Student: The target is a Post-SET domain-containing protein from Actinomycetota.

Target sequence: MNREERIGMNEAVFRDVNERIQDVASAFDLTKEPLDLICECGDASCVERISLTRDEYERVRAESHLFAVASGHVAPDVEEVVETRSGYDVVRKFKGAPAEIAQKTDPRSGS

Starting minibinder sequence: QLEVNMTDEQLISLMPTVAEIIRELVRRLRRRLRRQGKSEGEVDRQANALKRAFREGNADYGQHLKSPESKRRFDAVLLQV

Folding the sequences together gives this model.
Amino acid sequence: MNREERIGMNEAVFRDVNERIQDVASAFDLTKEPLDLICECGDASCVERISLTRDEYERVRAESHLFAVASGHVAPDVEEVVETRSGYDVVRKFKGAPAEIAQKTDPRSGS
Amino acid sequence: QLEVNMTDEQLISLMPTVAEIIRELVRRLRRRLRRQGKSEGEVDRQANALKRAFREGNADYGQHLKSPESKRRFDAVLLQV
């Protein structure tokens, strides 16, 4: 697996974990306050926490190519920072293989 | 559709942090229910329901772990919620 594929798969794993955390929080009506989630960067060993409101999280999930990473955790060879917030950055995958991996692994994109 | 795979070590290193997040959610739920005047029995039932939802929602991660030692470590983390 090359670097682009490794980064993309790692970010997809972290996104999947965050979807599950968000699902549990939502099921118990616990999303009225900001939620701690996992940094979605390409470093497989990352365990940084990020804090997002429900609306912030849903904006990130609105596109398969967007991920929320701890501040400065961007992998600039495969993605660009499109928004900076306190404690996290939103990154968008470059067109081509990075974007295709993000789309093909997105649990929401099957519609 | 591309399969999403974790290594055993990646999953095991991540799950303690995920468990901390869930424990914070359980504390948040308990506080809300107590403010609503619920009995301690009802608070406990709802907290346990959240813990079950977390464990059930992550059980399939454990199915992909390759070694018995990794499965035991993963299960131990889930039980510490």

Tutor: All structures and effects on binding here are computed predictions, plausible but not measured.

Student: Can D60E be regarded as beneficial for engaging the target?

Tutor: No, it is predicted to be inconsequential, so the starting design remains the parent sequence. Binder Asp60, in helix 2, only grazes target Arg20, and the longer glutamate finds no steady partner.

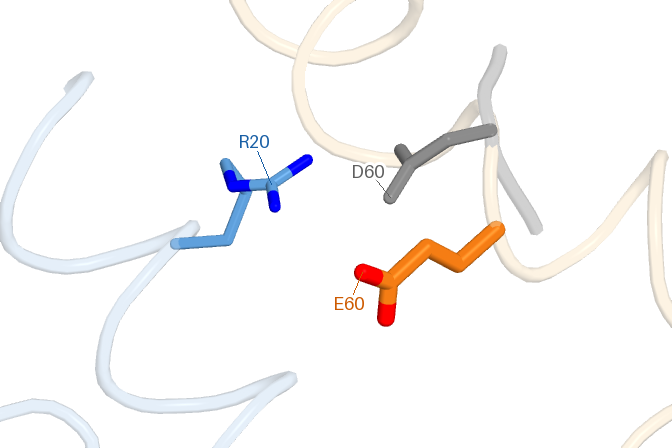
D60E near target Arg20, with the old side chain in gray, the new one in orange and the target's residues in blue. Each close-up shows one of several predicted models, with close polar atoms joined by dashes; some don't hold up in repeat predictions, and the text doesn't count them.

Student: Is E3P expected to enhance or reduce affinity?

Tutor: It is expected to enhance it, and joins the parent sequence. Glu3, in the binder's opening loop, has no lasting contact, while proline brushes target Met9. Proline restricts the backbone and may steady the loop, but the contacts alone do not explain the gain.

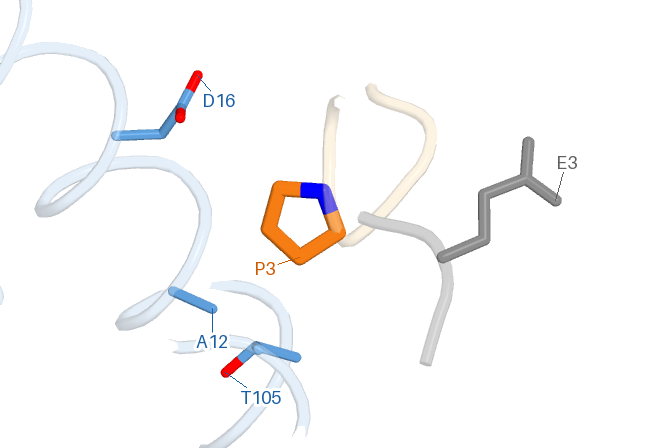
E3P with target Ala12, Asp16 and Thr105.

Student: Should the E20W variant bind worse than the parent sequence?

Tutor: Yes, it is predicted to bind worse. Glu20, in binder helix 1, forms a salt bridge with target Arg49. Tryptophan lies against target Asp36 and Arg49 but cannot pair with the charge, and binder Thr17 and Val18 lose hydrophobic contacts. Either loss could contribute.

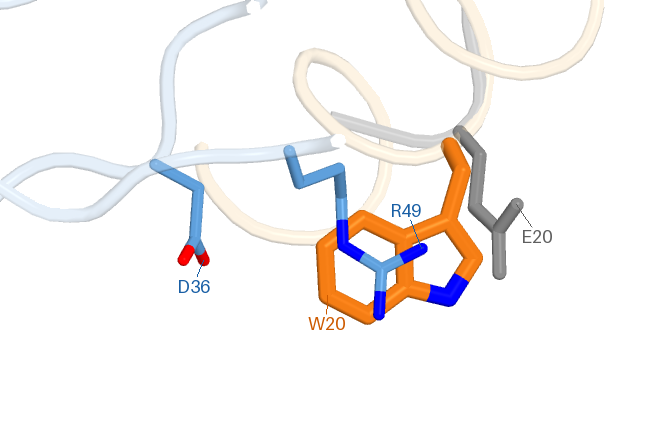
E20W with target Asp36 and Arg49.

Student: Can E20L/L25V be regarded as beneficial?

Tutor: No, the pair is predicted to be detrimental. Leucine at binder position 20 gives up the salt bridge to target Arg49. Binder Leu25 nestles among target Ala25, Leu30 and Leu35, whereas the shorter valine reaches only Ala25. Both changes remove something, so neither can be singled out.

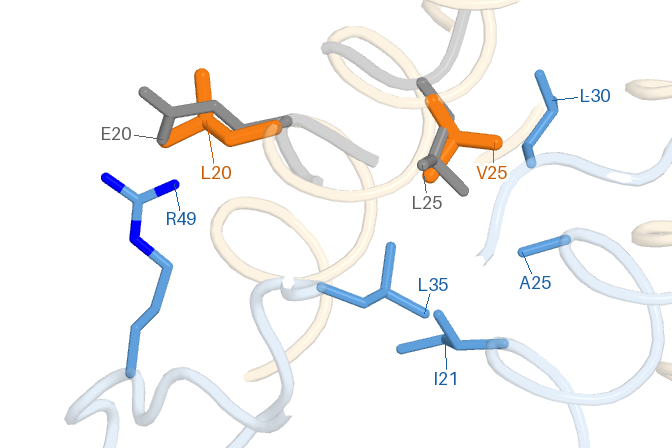
E20L/L25V with target Ile21, Ala25, Leu30, Leu35 and Arg49.

Student: Is L25R likely to raise or lower affinity?

Tutor: It is expected to lower it greatly. Arginine still meets target Ala25 and Leu35 and adds hydrogen bonds to the backbone of target Ile21 and Asp36, but it loses target Leu30. Placing a charge in this hydrophobic patch probably costs more than those bonds repay.

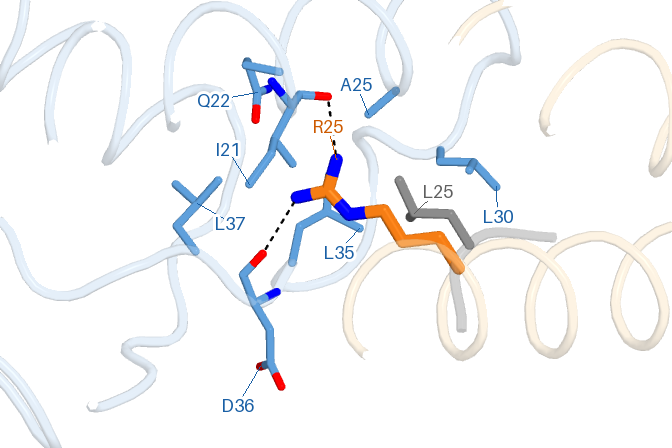
L25R with target Ile21, Ala25, Leu30, Leu35 and Asp36.

Student: Should the T17A/Q80S variant bind worse than the parent sequence?

Tutor: No, it is predicted to bind better, and both changes are carried forward. Binder Thr17 rests against target Ile38 and Arg49, while alanine sits against target Val47 instead. A small nonpolar side chain may fit better there, and alanine favors a helix. Binder position 80, in helix 3, has no stable contact before or after, although its share of the gain cannot be separated.

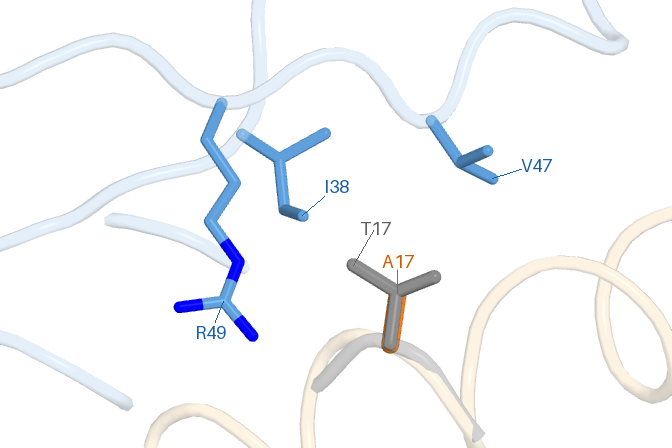
T17A with target Ile38, Val47 and Arg49.

Student: Does L29I/D60Y benefit engagement of the target?

Tutor: No, it is modelled as detrimental. Isoleucine at binder position 29 keeps target Leu30 and adds Phe28. In this parent sequence, however, binder Asp60 forms a salt bridge with target Arg20, which tyrosine merely skims. The lost charge pair may matter, as may the poorer helix preference of isoleucine.

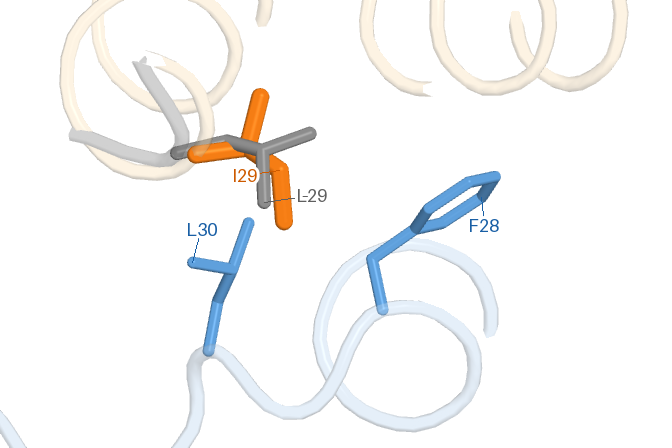
L29I with target Phe28 and Leu30.

Student: Is G57S expected to be affinity-enhancing or affinity-reducing?

Tutor: It is expected to be neither, and the parent sequence stands. Binder residue 57 hydrogen-bonds to target Arg20 through its backbone, which serine can do just as glycine does.

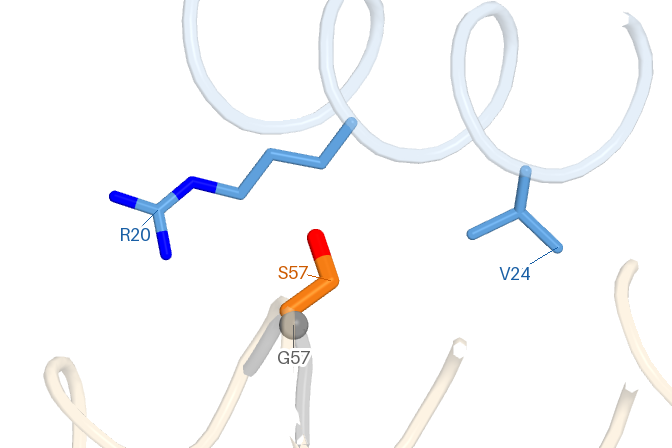
G57S with target Arg20 and Val24.

Student: Would the E24I variant bind less well than the parent sequence?

Tutor: No, predicted binding is about the same, and the change is not kept. Binder Glu24 has no steady partner in this parent sequence, and isoleucine only just reaches target Asp36 and Arg49, so little is lost or gained.

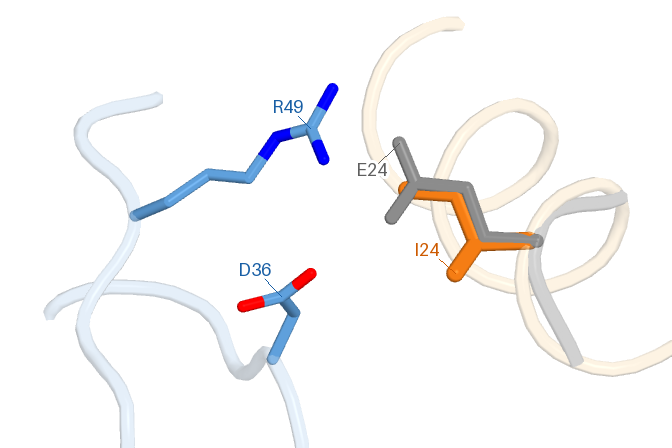
E24I with target Asp36 and Arg49.

Student: Can Q1N/G57S be counted as beneficial?

Tutor: No, it is computed to be inconsequential. Binder Gln1 leans on target Pro107 and the shorter asparagine lets go, which suggests that this contact matters little. Binder Ser57 again preserves the backbone bond to target Arg20.

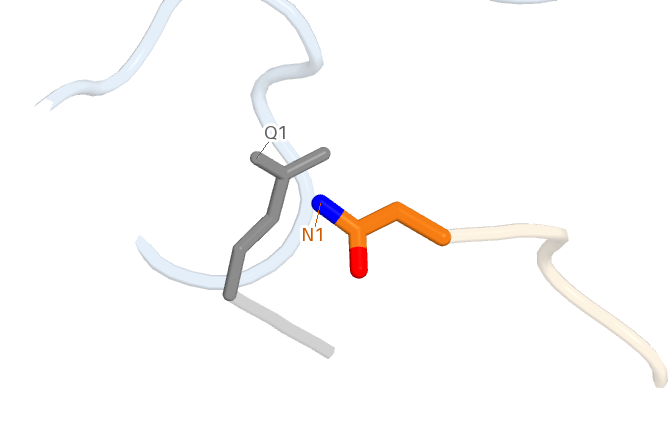
Q1N, with the old binder laid onto the new pose and no target residue close enough to draw.

Student: Should L2Y/L50V strengthen or weaken binding?

Tutor: Neither is expected, so the parent sequence stays. Tyrosine keeps binder Leu2's backbone hydrogen bond with target Lys104 and adds contact with target Met9 and Thr105. Valine at binder position 50 retains target Phe28 but loses Val24. The effects may cancel, or both may be small.

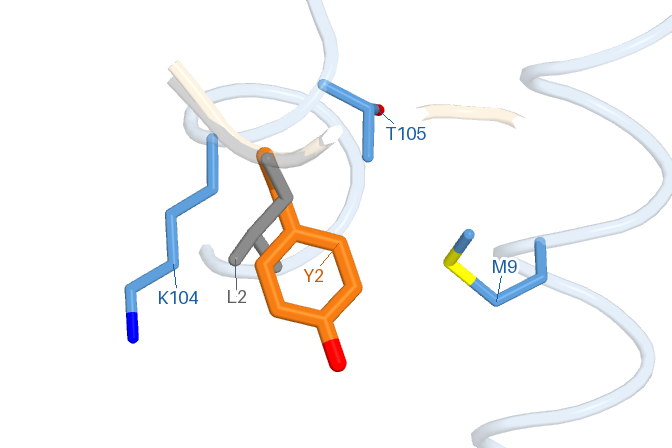
L2Y with target Met9, Lys104 and Thr105.

Student: Should the V18A/L25M variant bind worse than the parent sequence?

Tutor: Yes, the prediction is weaker binding. Binder Val18 presses against target Ile21, which alanine hardly reaches. Methionine keeps the partners of binder Leu25 and adds target Val24, but binder Arg28 loses its salt bridge to target Glu33. Looser packing at binder position 18 or a more flexible side chain at 25 could be responsible.

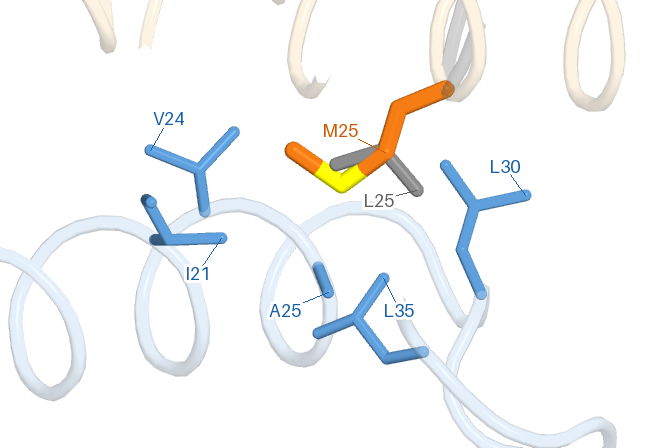
L25M with target Ile21, Val24, Ala25, Leu30 and Leu35.

Student: Is L2E/I21V beneficial for engagement?

Tutor: No, it is predicted to make little difference and is left behind. Glutamate at binder position 2 keeps the backbone bond and side-by-side contact with target Lys104. Binder Ile21 spans target Ile21, Asp36, Leu37, Ile38 and Arg49. Valine gives up Leu37 and Ile38, but what remains appears to be enough.

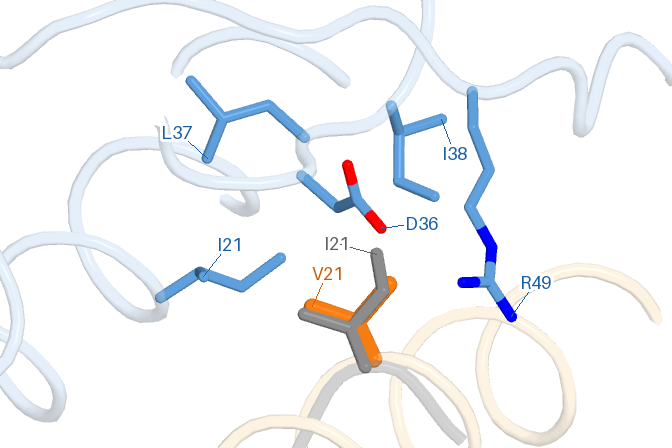
Binder I21V with target Ile21, Asp36, Leu37, Ile38 and Arg49.

Student: Is Q1H/L14K expected to enhance or reduce affinity?

Tutor: It is expected to reduce it sharply. Binder Leu14 lies against hydrophobic target Phe14 and Ile38. Lysine keeps Phe14 but leaves Ile38 for target Ala44 and Cys46, hydrogen-bonding to the latter's backbone. Binder His1 loses target Pro107. Since that loss was tolerated in Q1N/G57S, a charge in the hydrophobic site is the likelier cause, though it is not isolated.

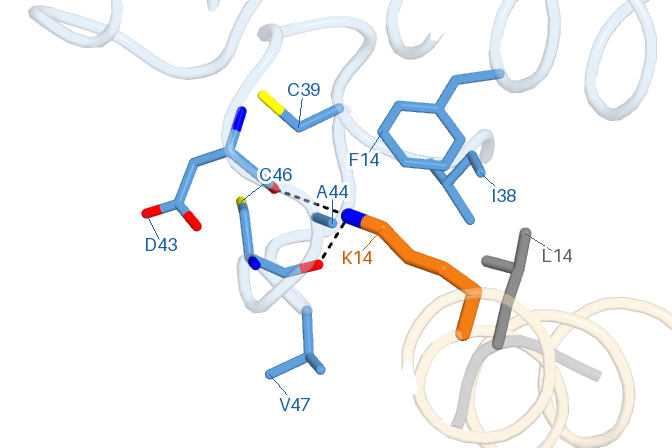
L14K with target Phe14, Ile38, Ala44 and Cys46.

Student: Would the A49Q variant bind worse than the parent sequence?

Tutor: No, modelled binding is about the same, and alanine stays. Both side chains at this position in binder helix 2 touch target Phe28, and the extra length of glutamine finds no further partner.

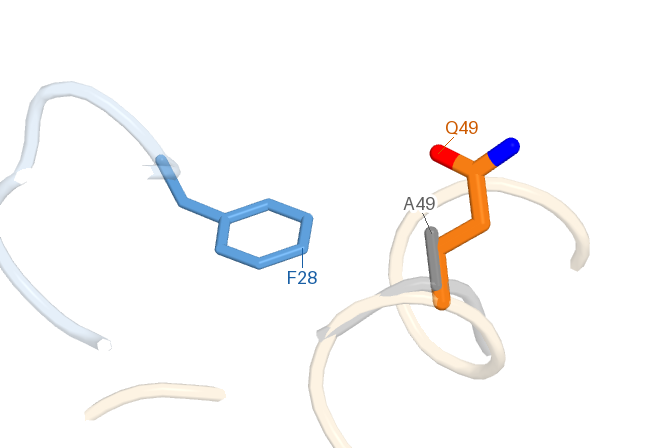
A49Q with target Phe28.

Student: Can S70D be regarded as helpful?

Tutor: No, it is predicted to be inconsequential. Neither serine nor aspartate holds a contact from this spot in binder helix 3. Elsewhere, binder Gln10 gains a hydrogen bond to the backbone of target Ala44, without evident benefit.

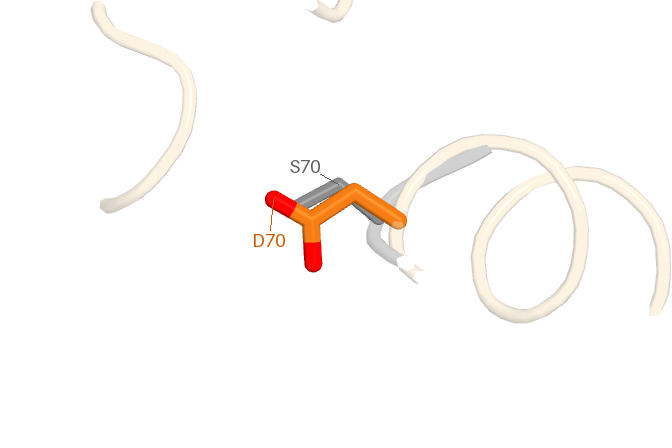
S70D, with no target residue near enough to draw.

Student: Is Q10L/Y61R likely to raise or lower affinity?

Tutor: It is expected to lower it. Leucine at binder position 10 keeps target Ala44 and adds Asn10, Val13 and Phe14. Binder Tyr61 hydrogen-bonds to target Asp16 and Arg20 while resting on Val17. Arginine makes a salt bridge with that Asp16, but also brings its positive charge close to target Arg20. Repulsion may outweigh the gains, although Q10L could share the blame.

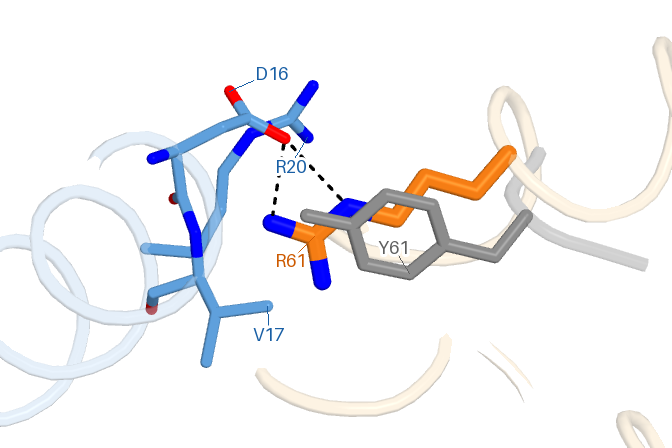
Y61R with target Asp16, Val17 and Arg20.

Student: Should the L29F/N58K variant bind worse than the parent sequence?

Tutor: Yes, it is predicted to bind far worse. Phenylalanine at binder position 29 keeps target Leu30 and adds Phe28, while lysine at 58, like asparagine, only grazes target Arg20. Elsewhere, binder Ala17 loses target Val47, binder Val18 loses target Ile21, and binder Tyr61 loses its hydrogen bond to target Asp16. The bulky ring may shift the helices, or lysine may be unwelcome beside an arginine.

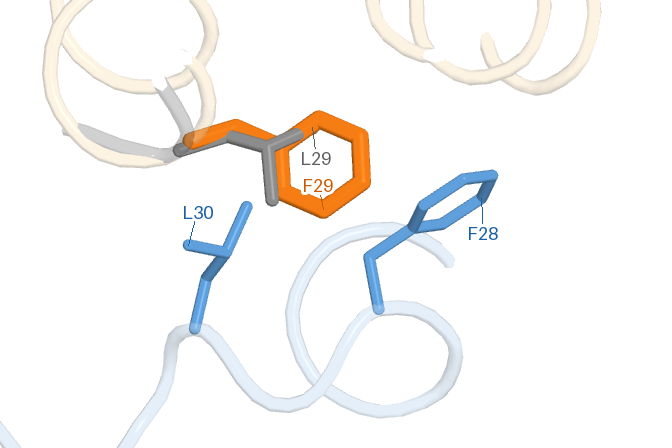
L29F with target Phe28 and Leu30.

Student: Can P16R/G57S be regarded as beneficial for engagement?

Tutor: Yes, it is predicted to be beneficial, and both changes are kept. Binder Ser57 retains the backbone bond to target Arg20. Because G57S alone was neutral, the gain seems to need P16R, yet neither proline nor arginine has a steady target contact. Removing a proline may let binder helix 1 form more regularly. Binder Leu2 also moves from target Lys104 to Ala12, Val13 and Asp16, but it does so in L29I/D60Y too, so the contacts do not settle the cause.

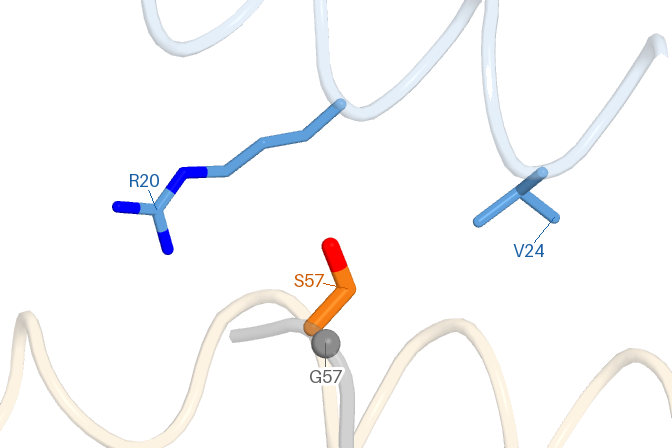
G57S beside target Arg20 and Val24.

Student: Which design comes out best overall?

Tutor: The one carrying E3P/P16R/T17A/G57S/Q80S. It is predicted to bind far better than the start, with a confidently modelled interface.

Final sequence: QLPVNMTDEQLISLMRAVAEIIRELVRRLRRRLRRQGKSEGEVDRQANALKRAFRESNADYGQHLKSPESKRRFDAVLLSV

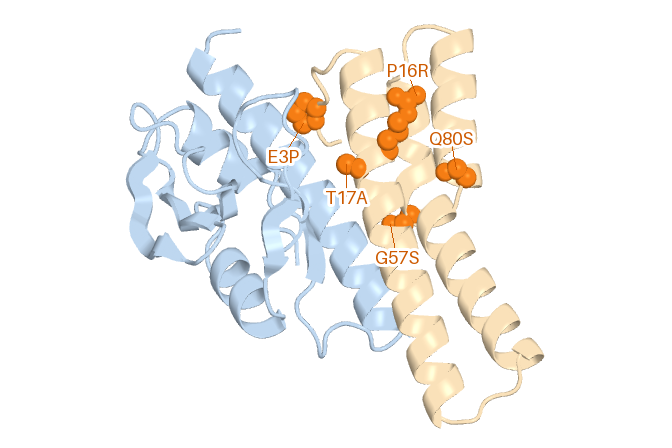
The whole final complex, with the target in pale blue, the binder in pale orange and the side chains that differ from the start as orange spheres.

Student: What does this target want from a binder?

Tutor: The predictions favor an aliphatic face on binder helix 1. Leu14 meets target Phe14 and Ile38, a small Ala17 meets target Val47, Val18 and Ile21 cover target Ile21, and Leu25 and Leu29 gather around target Leu30. From binder helix 2, Ala49 and Leu50 meet target Phe28.

Polar contacts border that face. Binder Arg28 and Arg32 pair with target Glu33 and Asp29, binder Asp60 pairs with target Arg20, and binder Tyr61 hydrogen-bonds to target Asp16. On the binder, the predictions also favor keeping Glu20, having proline at loop position 3, and replacing the helical Pro16 with arginine alongside Ser57.

They argue most strongly against a positive charge at binder position 25, and probably at 14, and against L29F combined with N58K. Variants that shrink Val18 or replace Leu25, Leu29 or Tyr61 also fare worse, though mostly with a second change present. Positions 2, 24, 49 and 70 tolerate the substitutions tried. Extra contacts alone are a poor guide, and the predictions favor preserving the hydrophobic fit and the charge pairs around it.